An aspartate sat in a short loop between two helices of the flagellar protein FliT from Thalassomonas, offering its charge to an antibody Fv.

The target sequence was: MDKNKLVLSMRKNITLLTKAMVVAANDFQINRVAELDQKVTQLLSQLIDKPELRNALKTELDALYQSHQRLLQDCRLGRDAIRESLKYLQKNKEGLLAYQEMDEQ

The starting Fv was: VH: QVQLVESGGGSVQPGRSLRLSCEASGFTFEFSALHWVRQPPGKGLEWVSSIIGLDDYTAYADSVKGRFTISRDNARNSLYLQMNSLRLEDTAFYYCAKEGVKSGGLVGGLAYWGQGTLVTVSS VL: QSVLTQPPSASGTPGQRVTISCSGSSSNIGEYYVYWYQQLPGTAPKLLIYRNNNRPSGVPDRFSGSRSGTSASLAISGLRSEDEADYYCAASDESLETGWVFGTGTKVTVL

Structure prediction before any mutation:
Amino acid sequence: MDKNKLVLSMRKNITLLTKAMVVAANDFQINRVAELDQKVTQLLSQLIDKPELRNALKTELDALYQSHQRLLQDCRLGRDAIRESLKYLQKNKEGLLAYQEMDEQ
Amino acid sequence: QVQLVESGGGSVQPGRSLRLSCEASGFTFEFSALHWVRQPPGKGLEWVSSIIGLDDYTAYADSVKGRFTISRDNARNSLYLQMNSLRLEDTAFYYCAKEGVKSGGLVGGLAYWGQGTLVTVSS
Amino acid sequence: QSVLTQPPSASGTPGQRVTISCSGSSSNIGEYYVYWYQQLPGTAPKLLIYRNNNRPSGVPDRFSGSRSGTSASLAISGLRSEDEADYYCAASDESLETGWVFGTGTKVTVL
């Protein structure tokens, strides 16, 4: 009966989620990737049985898909950069600890 | 890891009210599609109500429309069913259920269920 | 509320194949995916088959589902005593926004 209301509700949810993912990707919010991925997955599960909704929301779902793929790619690159920085700091910490131990002996 | 635990069932007279709760864990609650499904003792399953999305979009079976209200508190990971003007035919086990994503992909349907809470309406 | 029609019971001996029909309409099974739930005595329902013919992790491959036209079927091959349970089909319906229509239920007895 109120399929127009449901479509408007889902369009709003998809648009808000797309915006959140664009912001997270732009700002390298790696700590939000799992949360946003769960929300995308739960949204898609709500639409899997409703082809009329998927058809009505195709433009918004395409935008969601593109922003989700970008988030995963950008956060993979950010995680790799953080991993390299942590390796560098660990090597310098280990060197500092070894130097410190030599002074104490 | 997904857990759903219902509470608040009991015995009441017709015309009275009860509020059911479902405490959830193991998933991102505020965006989930959540349902109440009931089952009279010895009988079949009947969908009662659902709440979905960030704007808490609600829907109800015709048999409960106007008497039952579904709601949720995202801060407490809790789903509620306010049941007013209870009738004899509302006697049932009430389950909360989550539409599903399972390991390995999009499953759909009611993938996770609680163990239920019994509501008995009798004079 | 609409209902999907199932036989009230089905039975077989261990090792046999049992099938359970689920009859709906163009407004539900004809347009939407079919799900099956198993309910062991004294327990909550459990998702058994999703999207017509897929099994969740942990469901044995002797359970299979199918959909044709406005009807669906659940088959249990190699029937075992632990399969004694109630089985429900379910689907969305054009008249429902976010709700579910369940089948009438079939009690499977292992003889």

Nothing here was measured: both the structures and the effects on binding were computed. Numbering runs sequentially along each chain. Binder residues are marked HC or LC, for heavy or light chain, and unmarked residues belong to FliT.

That aspartate, D49, faced CDR-L1, as did nearby I48, P51 and E52. CDR-H1 and CDR-H3 lay along the helical stretch from Q38 to I48, while CDR-H2 and CDR-L3 met the N-terminal helix between D2 and L16. Each mutant was built on, and compared with, the best design so far, called the parent.

## Mutant 1

LC Y32->L/LC Y35->F scored far below the parent. LC Y32 had rested on P51 and hydrogen-bonded to E52, and LC Y35 had hydrogen-bonded to D49. The mutant could not be placed reliably on FliT. Neither new side chain can donate a hydrogen bond, so two carboxylates may have lost their partners.

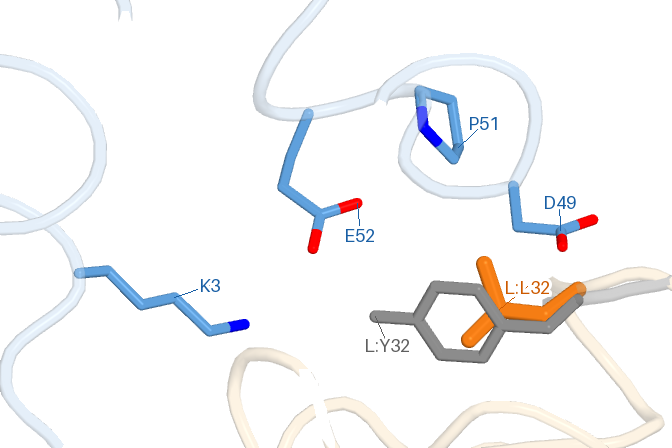
LC Y32->L is overlaid on the parent's pose near D49, P51 and E52, with the old side chain gray, the new one orange and target residues blue. Here and below, any dashes link polar atoms that lie close in one sampled model; some don't hold up in repeat predictions, and the text doesn't count them.

## Mutant 2

HC E30->D/HC L106->I came out ahead in the prediction and became the parent. The shorter HC D30 gave up a salt bridge to K39 but also escaped the like charge of E35. HC I106 kept the leucine's contacts with T41, L44, S45 and I48 and added N92, while HC E99 gained a backbone hydrogen bond to Q42. Reduced repulsion, better packing or both could have helped.

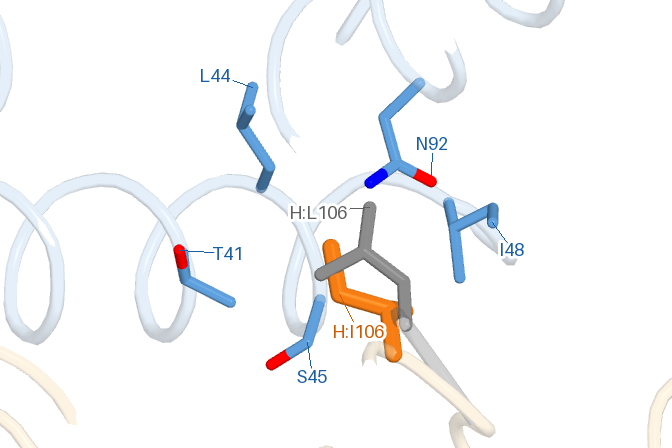
HC L106->I is shown among T41, L44, S45, I48 and N92.

## Mutant 3

HC G100->P/LC Y35->K was predicted to weaken binding. The lysine formed a salt bridge with D49 in place of the tyrosine's hydrogen bond and packing, and the proline only grazed the target. HC F31 lost contacts with Q42 and Q46, and HC L54 left L16. The new charge pair apparently did not cover these losses.

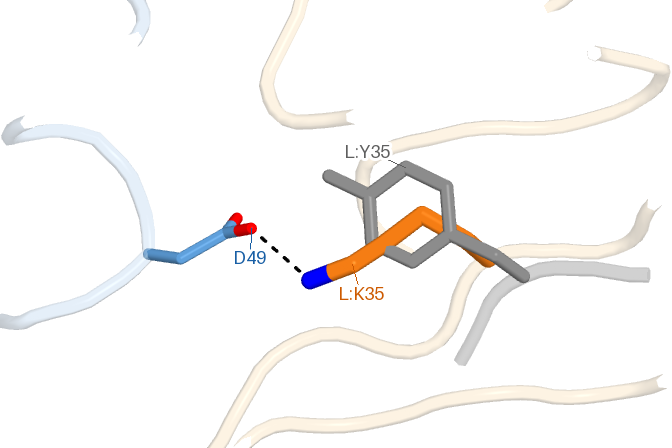
LC Y35->K is shown beside D49.

## Mutant 4

With HC F31->W/HC G109->L, predicted affinity was far lower. HC F31 had fitted between two helices, against N13, K39, Q42 and L43, and HC G109 had just brushed D49. No dependable model of the complex emerged. Both mutations added bulk, so crowding at either position was plausible.

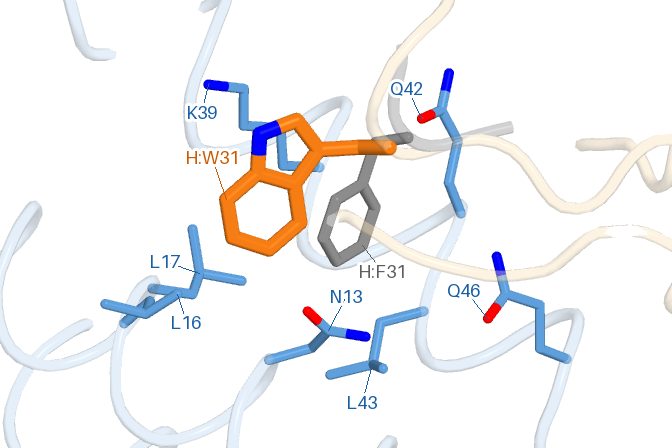
HC F31->W is shown with N13, L17, K39, Q42 and L43.

## Mutant 5

HC Y57->K/HC I106->H was predicted to be strongly deleterious. HC Y57 had lain across K5, L6 and S9 and hydrogen-bonded to the D2 backbone, while HC I106 had covered the patch around L44 and I48. The new contacts were uncertain, but lysine near K5 and a polar ring on that greasy patch both seemed poor matches.

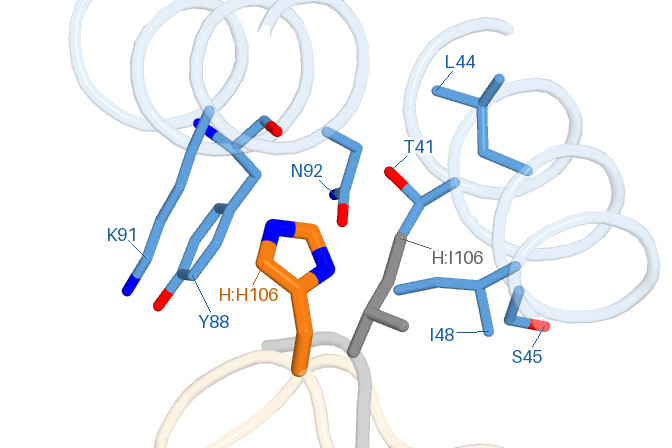
HC I106->H is overlaid on the parent's pose near T41, L44, S45 and I48.

## Mutant 6

HC I52->S/HC L54->S came out far behind in the prediction. HC I52 had lightly touched L6, M10 and Q46, and HC L54 had leaned on L16 with a backbone hydrogen bond to N13. The mutant's position on FliT was unresolved. Two serines probably left CDR-H2 too little nonpolar surface.

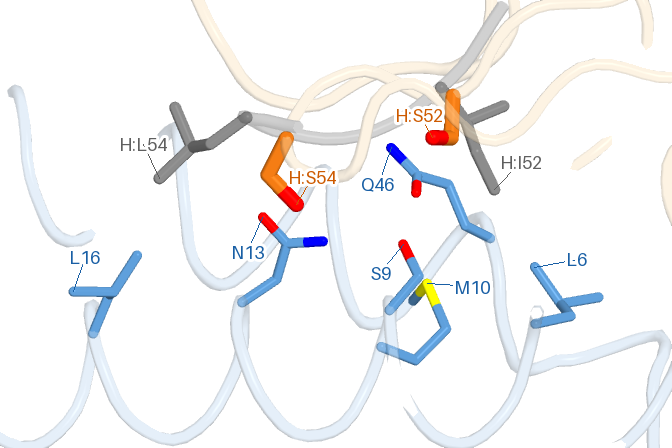
HC I52->S/HC L54->S is overlaid on the parent's pose near L6, M10, N13 and L16.

## Mutant 7

HC Y57->F/HC I106->G was predicted to weaken binding greatly. Phenylalanine kept the ring but lacked the hydroxyl that had reached the D2 backbone, and glycine removed the side chain covering L44 and I48. The second loss looked larger, though without a trustworthy structure or separate mutants this remained an inference.

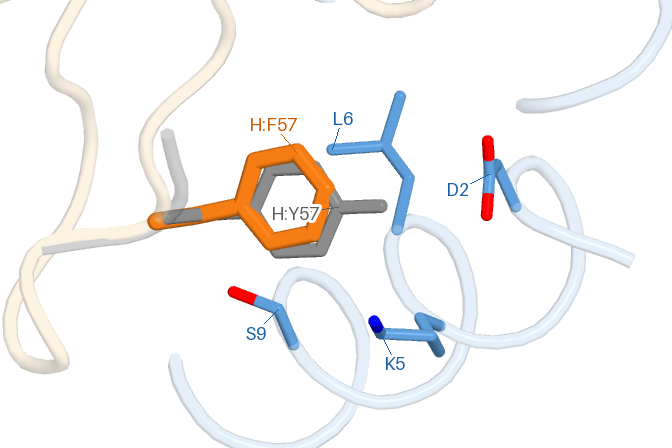
HC Y57->F is shown with D2, K5, L6 and S9.

## Mutant 8

HC S32->M/HC V101->S scored far below the parent. The methionine extended the serine's contact from Q42 to Q38 and K39, while HC S101 kept T41 but let go of Q42. HC K98 and HC E99 also lost their hydrogen bonds to Q42. Disturbing this network may have outweighed the added packing and a new backbone bond from HC G100 to S45.

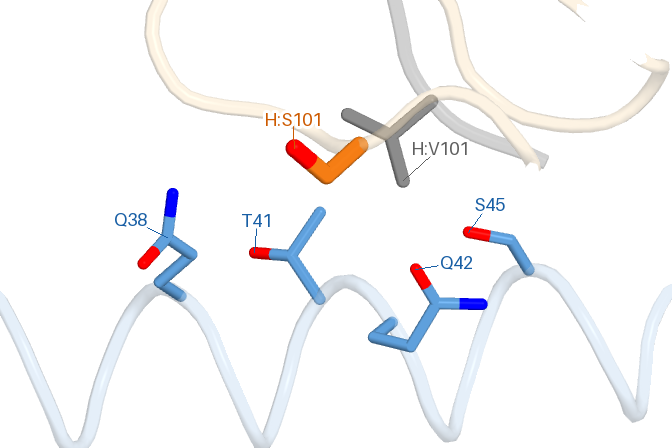
HC V101->S is shown with Q38, T41, Q42 and S45.

## Mutant 9

For HC T28->A/HC I106->A, predicted affinity was lower. HC A28 traded a side-chain hydrogen bond to Q38 for a backbone one and stayed against K39. HC A106 reached only S45, giving up T41, L44, I48 and N92. A methyl group was probably too small for that surface.

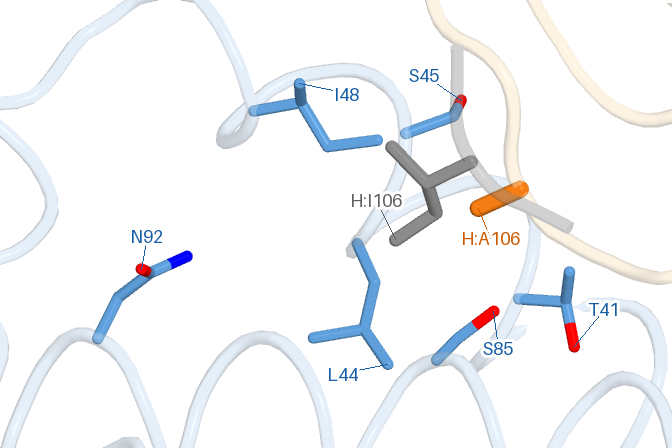
HC I106->A is shown with T41, L44, S45, I48 and N92.

## Mutant 10

HC I106->G/LC E97->P was predicted to be highly deleterious. The proline removed an acid from beside D2, touched L6 and made a backbone hydrogen bond to K50. HC G106, however, held no lasting contact, and hydrogen bonds to Q42 and D49 disappeared elsewhere. Emptying the hydrophobic patch may have loosened its surroundings.

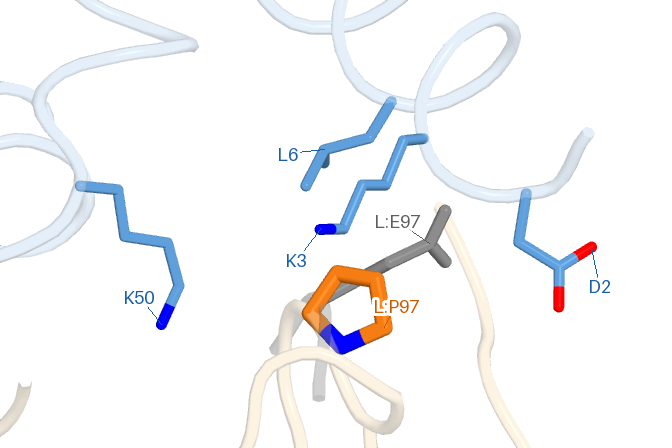
LC E97->P is shown with D2, K3, L6 and K50.

## Mutant 11

HC L54->P/HC D55->N was predicted to strengthen binding, and both mutations were carried forward. The proline kept the L16 contact and lay against N13 instead of hydrogen-bonding to it. Where the aspartate's side chain had bonded S9 and N13, HC N55 made backbone bonds to both, kept a side-chain bond to S9 and touched K12. HC G53 gained a backbone bond to N13, suggesting a loop shape better matched to the helix.

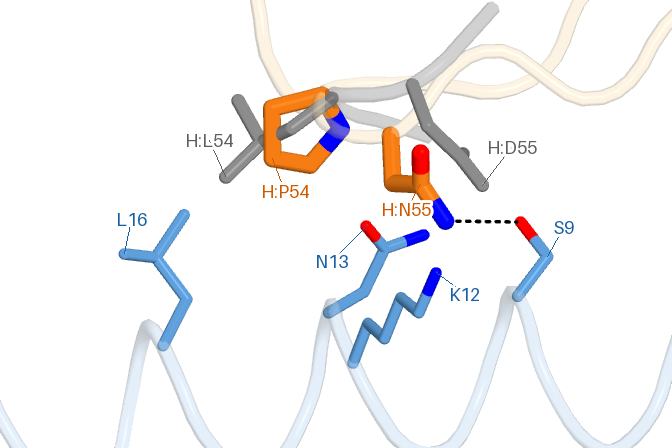
HC L54->P/HC D55->N is shown with S9, K12, N13 and L16.

## Mutant 12

HC P54->A/LC S92->I came out far behind the new parent in the prediction. HC P54 had pressed against N13 and L16, and LC S92 had sat at the edge of D49 and K50. No convincing binding arrangement was found. Alanine may have relaxed CDR-H2, or isoleucine may have crowded the charged target loop.

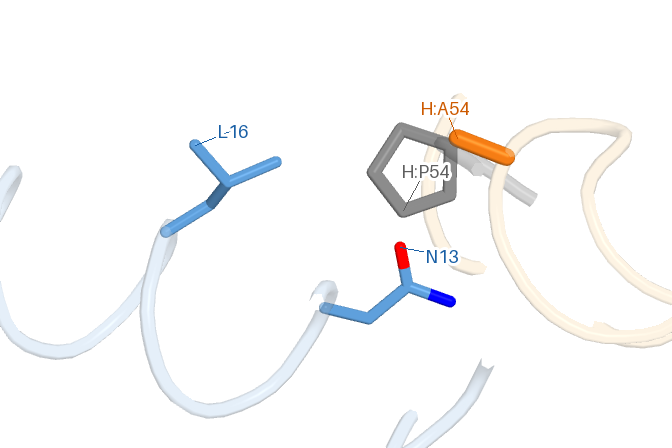
HC P54->A is shown beside N13 and L16.

## Mutant 13

With HC P54->Y/LC R51->M, predicted affinity was much lower. A large ring replaced the compact proline beside N13 and L16, and methionine replaced an arginine that had rested on I48. The modelled complex was too uncertain for its contacts to explain the result.

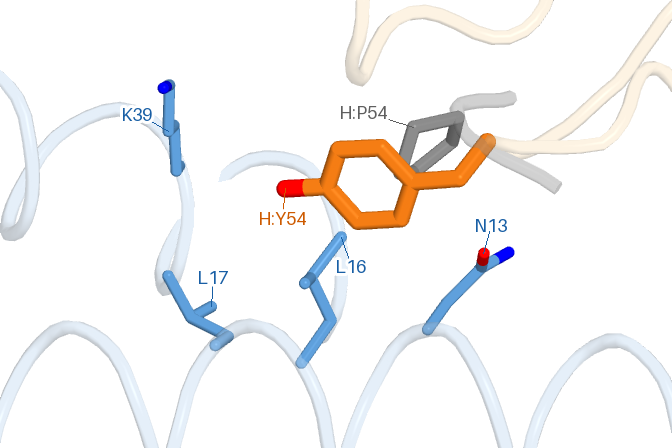
HC P54->Y is overlaid on the parent's pose near N13, L16, L17 and K39.

## Mutant 14

HC S32->G/LC E97->W scored below the parent. The glycine, like the serine, hardly met Q42. Where the glutamate had made only glancing contacts, the tryptophan spread over K3, K50, E52 and L53. Hydrogen bonds elsewhere were both gained and lost, so the contacts offered no clear explanation.

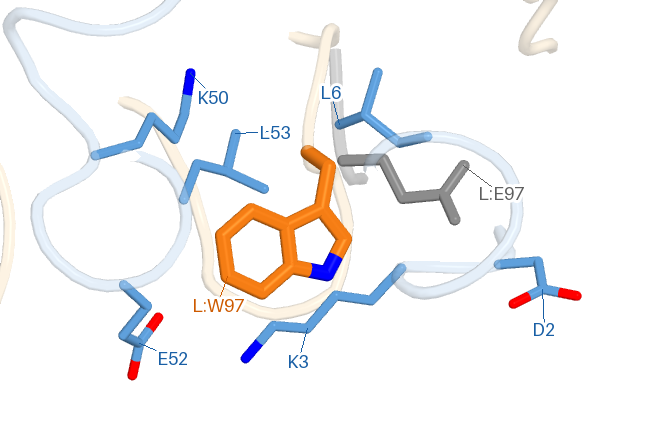
LC E97->W is shown with K3, K50, E52 and L53.

## Mutant 15

LC Y32->R/LC E97->L was predicted to be beneficial and became the parent. The arginine turned the tyrosine's hydrogen bond with E52 into a salt bridge, bonded to the D49 backbone and lay on P51. The leucine settled against D2 and K3, which the glutamate had only skimmed. HC E99 gained a salt bridge to K50, though it also neared D49. Better charge matching was a likely contributor.

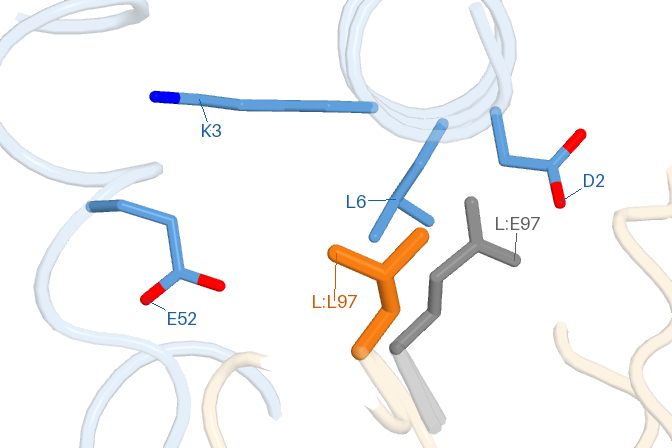
LC E97->L is shown with D2, K3, L6 and E52.

## Mutant 16

HC F27->Y/HC T28->A was predicted to be about neutral, so the parent was retained. The tyrosine reached Q38, whereas the phenylalanine had made no stable contact. The alanine kept K39 and added Q38 and Q42. Extra contact in this region seemed to bring little net benefit.

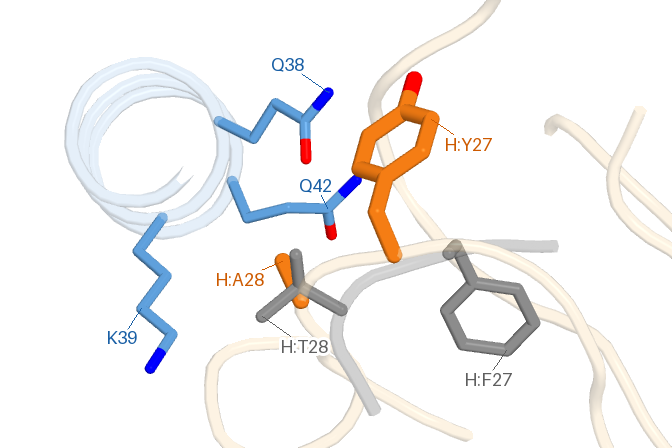
HC F27->Y/HC T28->A is shown with Q38, K39 and Q42.

## Mutant 17

HC Y57->K/LC L97->V was predicted to weaken binding sharply. The lysine touched L6 and S9 rather than K5 and L6, and the shorter valine kept K3 but lost D2. CDR-H2 exchanged backbone hydrogen bonds to S9 and N13 for other bonds. Together the mutations may have loosened the hold on the N-terminal helix.

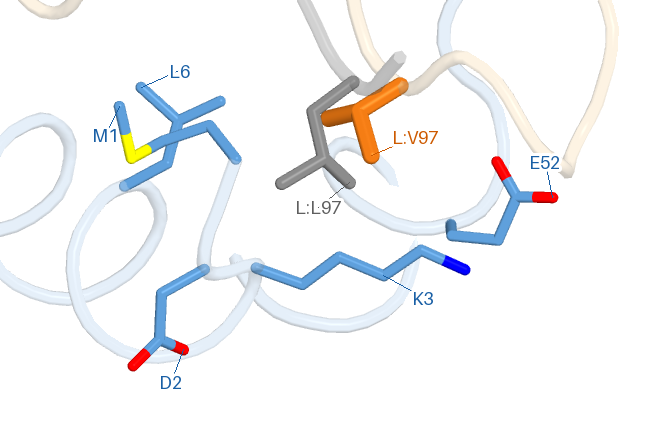
LC L97->V is shown with M1, D2, K3 and L6.

## The resulting design

Mutant 15 was the best overall and came out far ahead of the starting Fv in the prediction. It carried HC E30->D/HC L54->P/HC D55->N/HC L106->I/LC Y32->R/LC E97->L, and its interface was modelled with confidence.

Its sequence was: VH: QVQLVESGGGSVQPGRSLRLSCEASGFTFDFSALHWVRQPPGKGLEWVSSIIGPNDYTAYADSVKGRFTISRDNARNSLYLQMNSLRLEDTAFYYCAKEGVKSGGIVGGLAYWGQGTLVTVSS VL: QSVLTQPPSASGTPGQRVTISCSGSSSNIGERYVYWYQQLPGTAPKLLIYRNNNRPSGVPDRFSGSRSGTSASLAISGLRSEDEADYYCAASDESLLTGWVFGTGTKVTVL

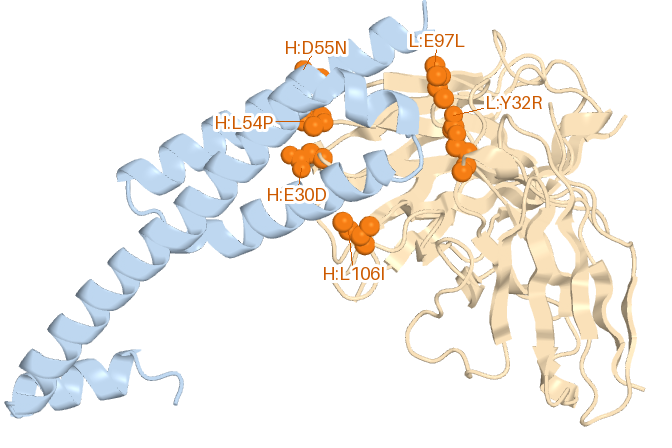
The whole final complex is shown with FliT pale blue, the Fv pale orange and the side chains that differ from the start as orange spheres.

Because mutations always came in pairs, preferences at single positions were inferences. On the patch formed by T41, L44, S45 and I48, the predictions favored a large aliphatic side chain at HC 106: leucine and isoleucine both covered it, while every mutant with alanine, glycine or histidine fell behind. Nearby, they favored keeping HC F31 between the helices and HC K98, HC E99 and HC V101 around Q42.

Along the N-terminal helix, the favored arrangement was compact HC P54 with hydrogen-bonding HC N55, aromatic HC Y57 over K5 and L6, and uncharged LC L97 beside D2. Around D49 and E52, it was hydrogen-bond donors and a well-placed positive charge, supplied by LC Y35, LC S92 and LC R32.

The predictions argued against stripping those donors, shrinking the hydrophobic contacts, putting lysine at HC 57 or LC 35, and adding bulk at HC 31, HC 32, HC 109 or LC 92. They favored side chains matched in size and chemistry to their part of FliT over ones that merely touched more of it.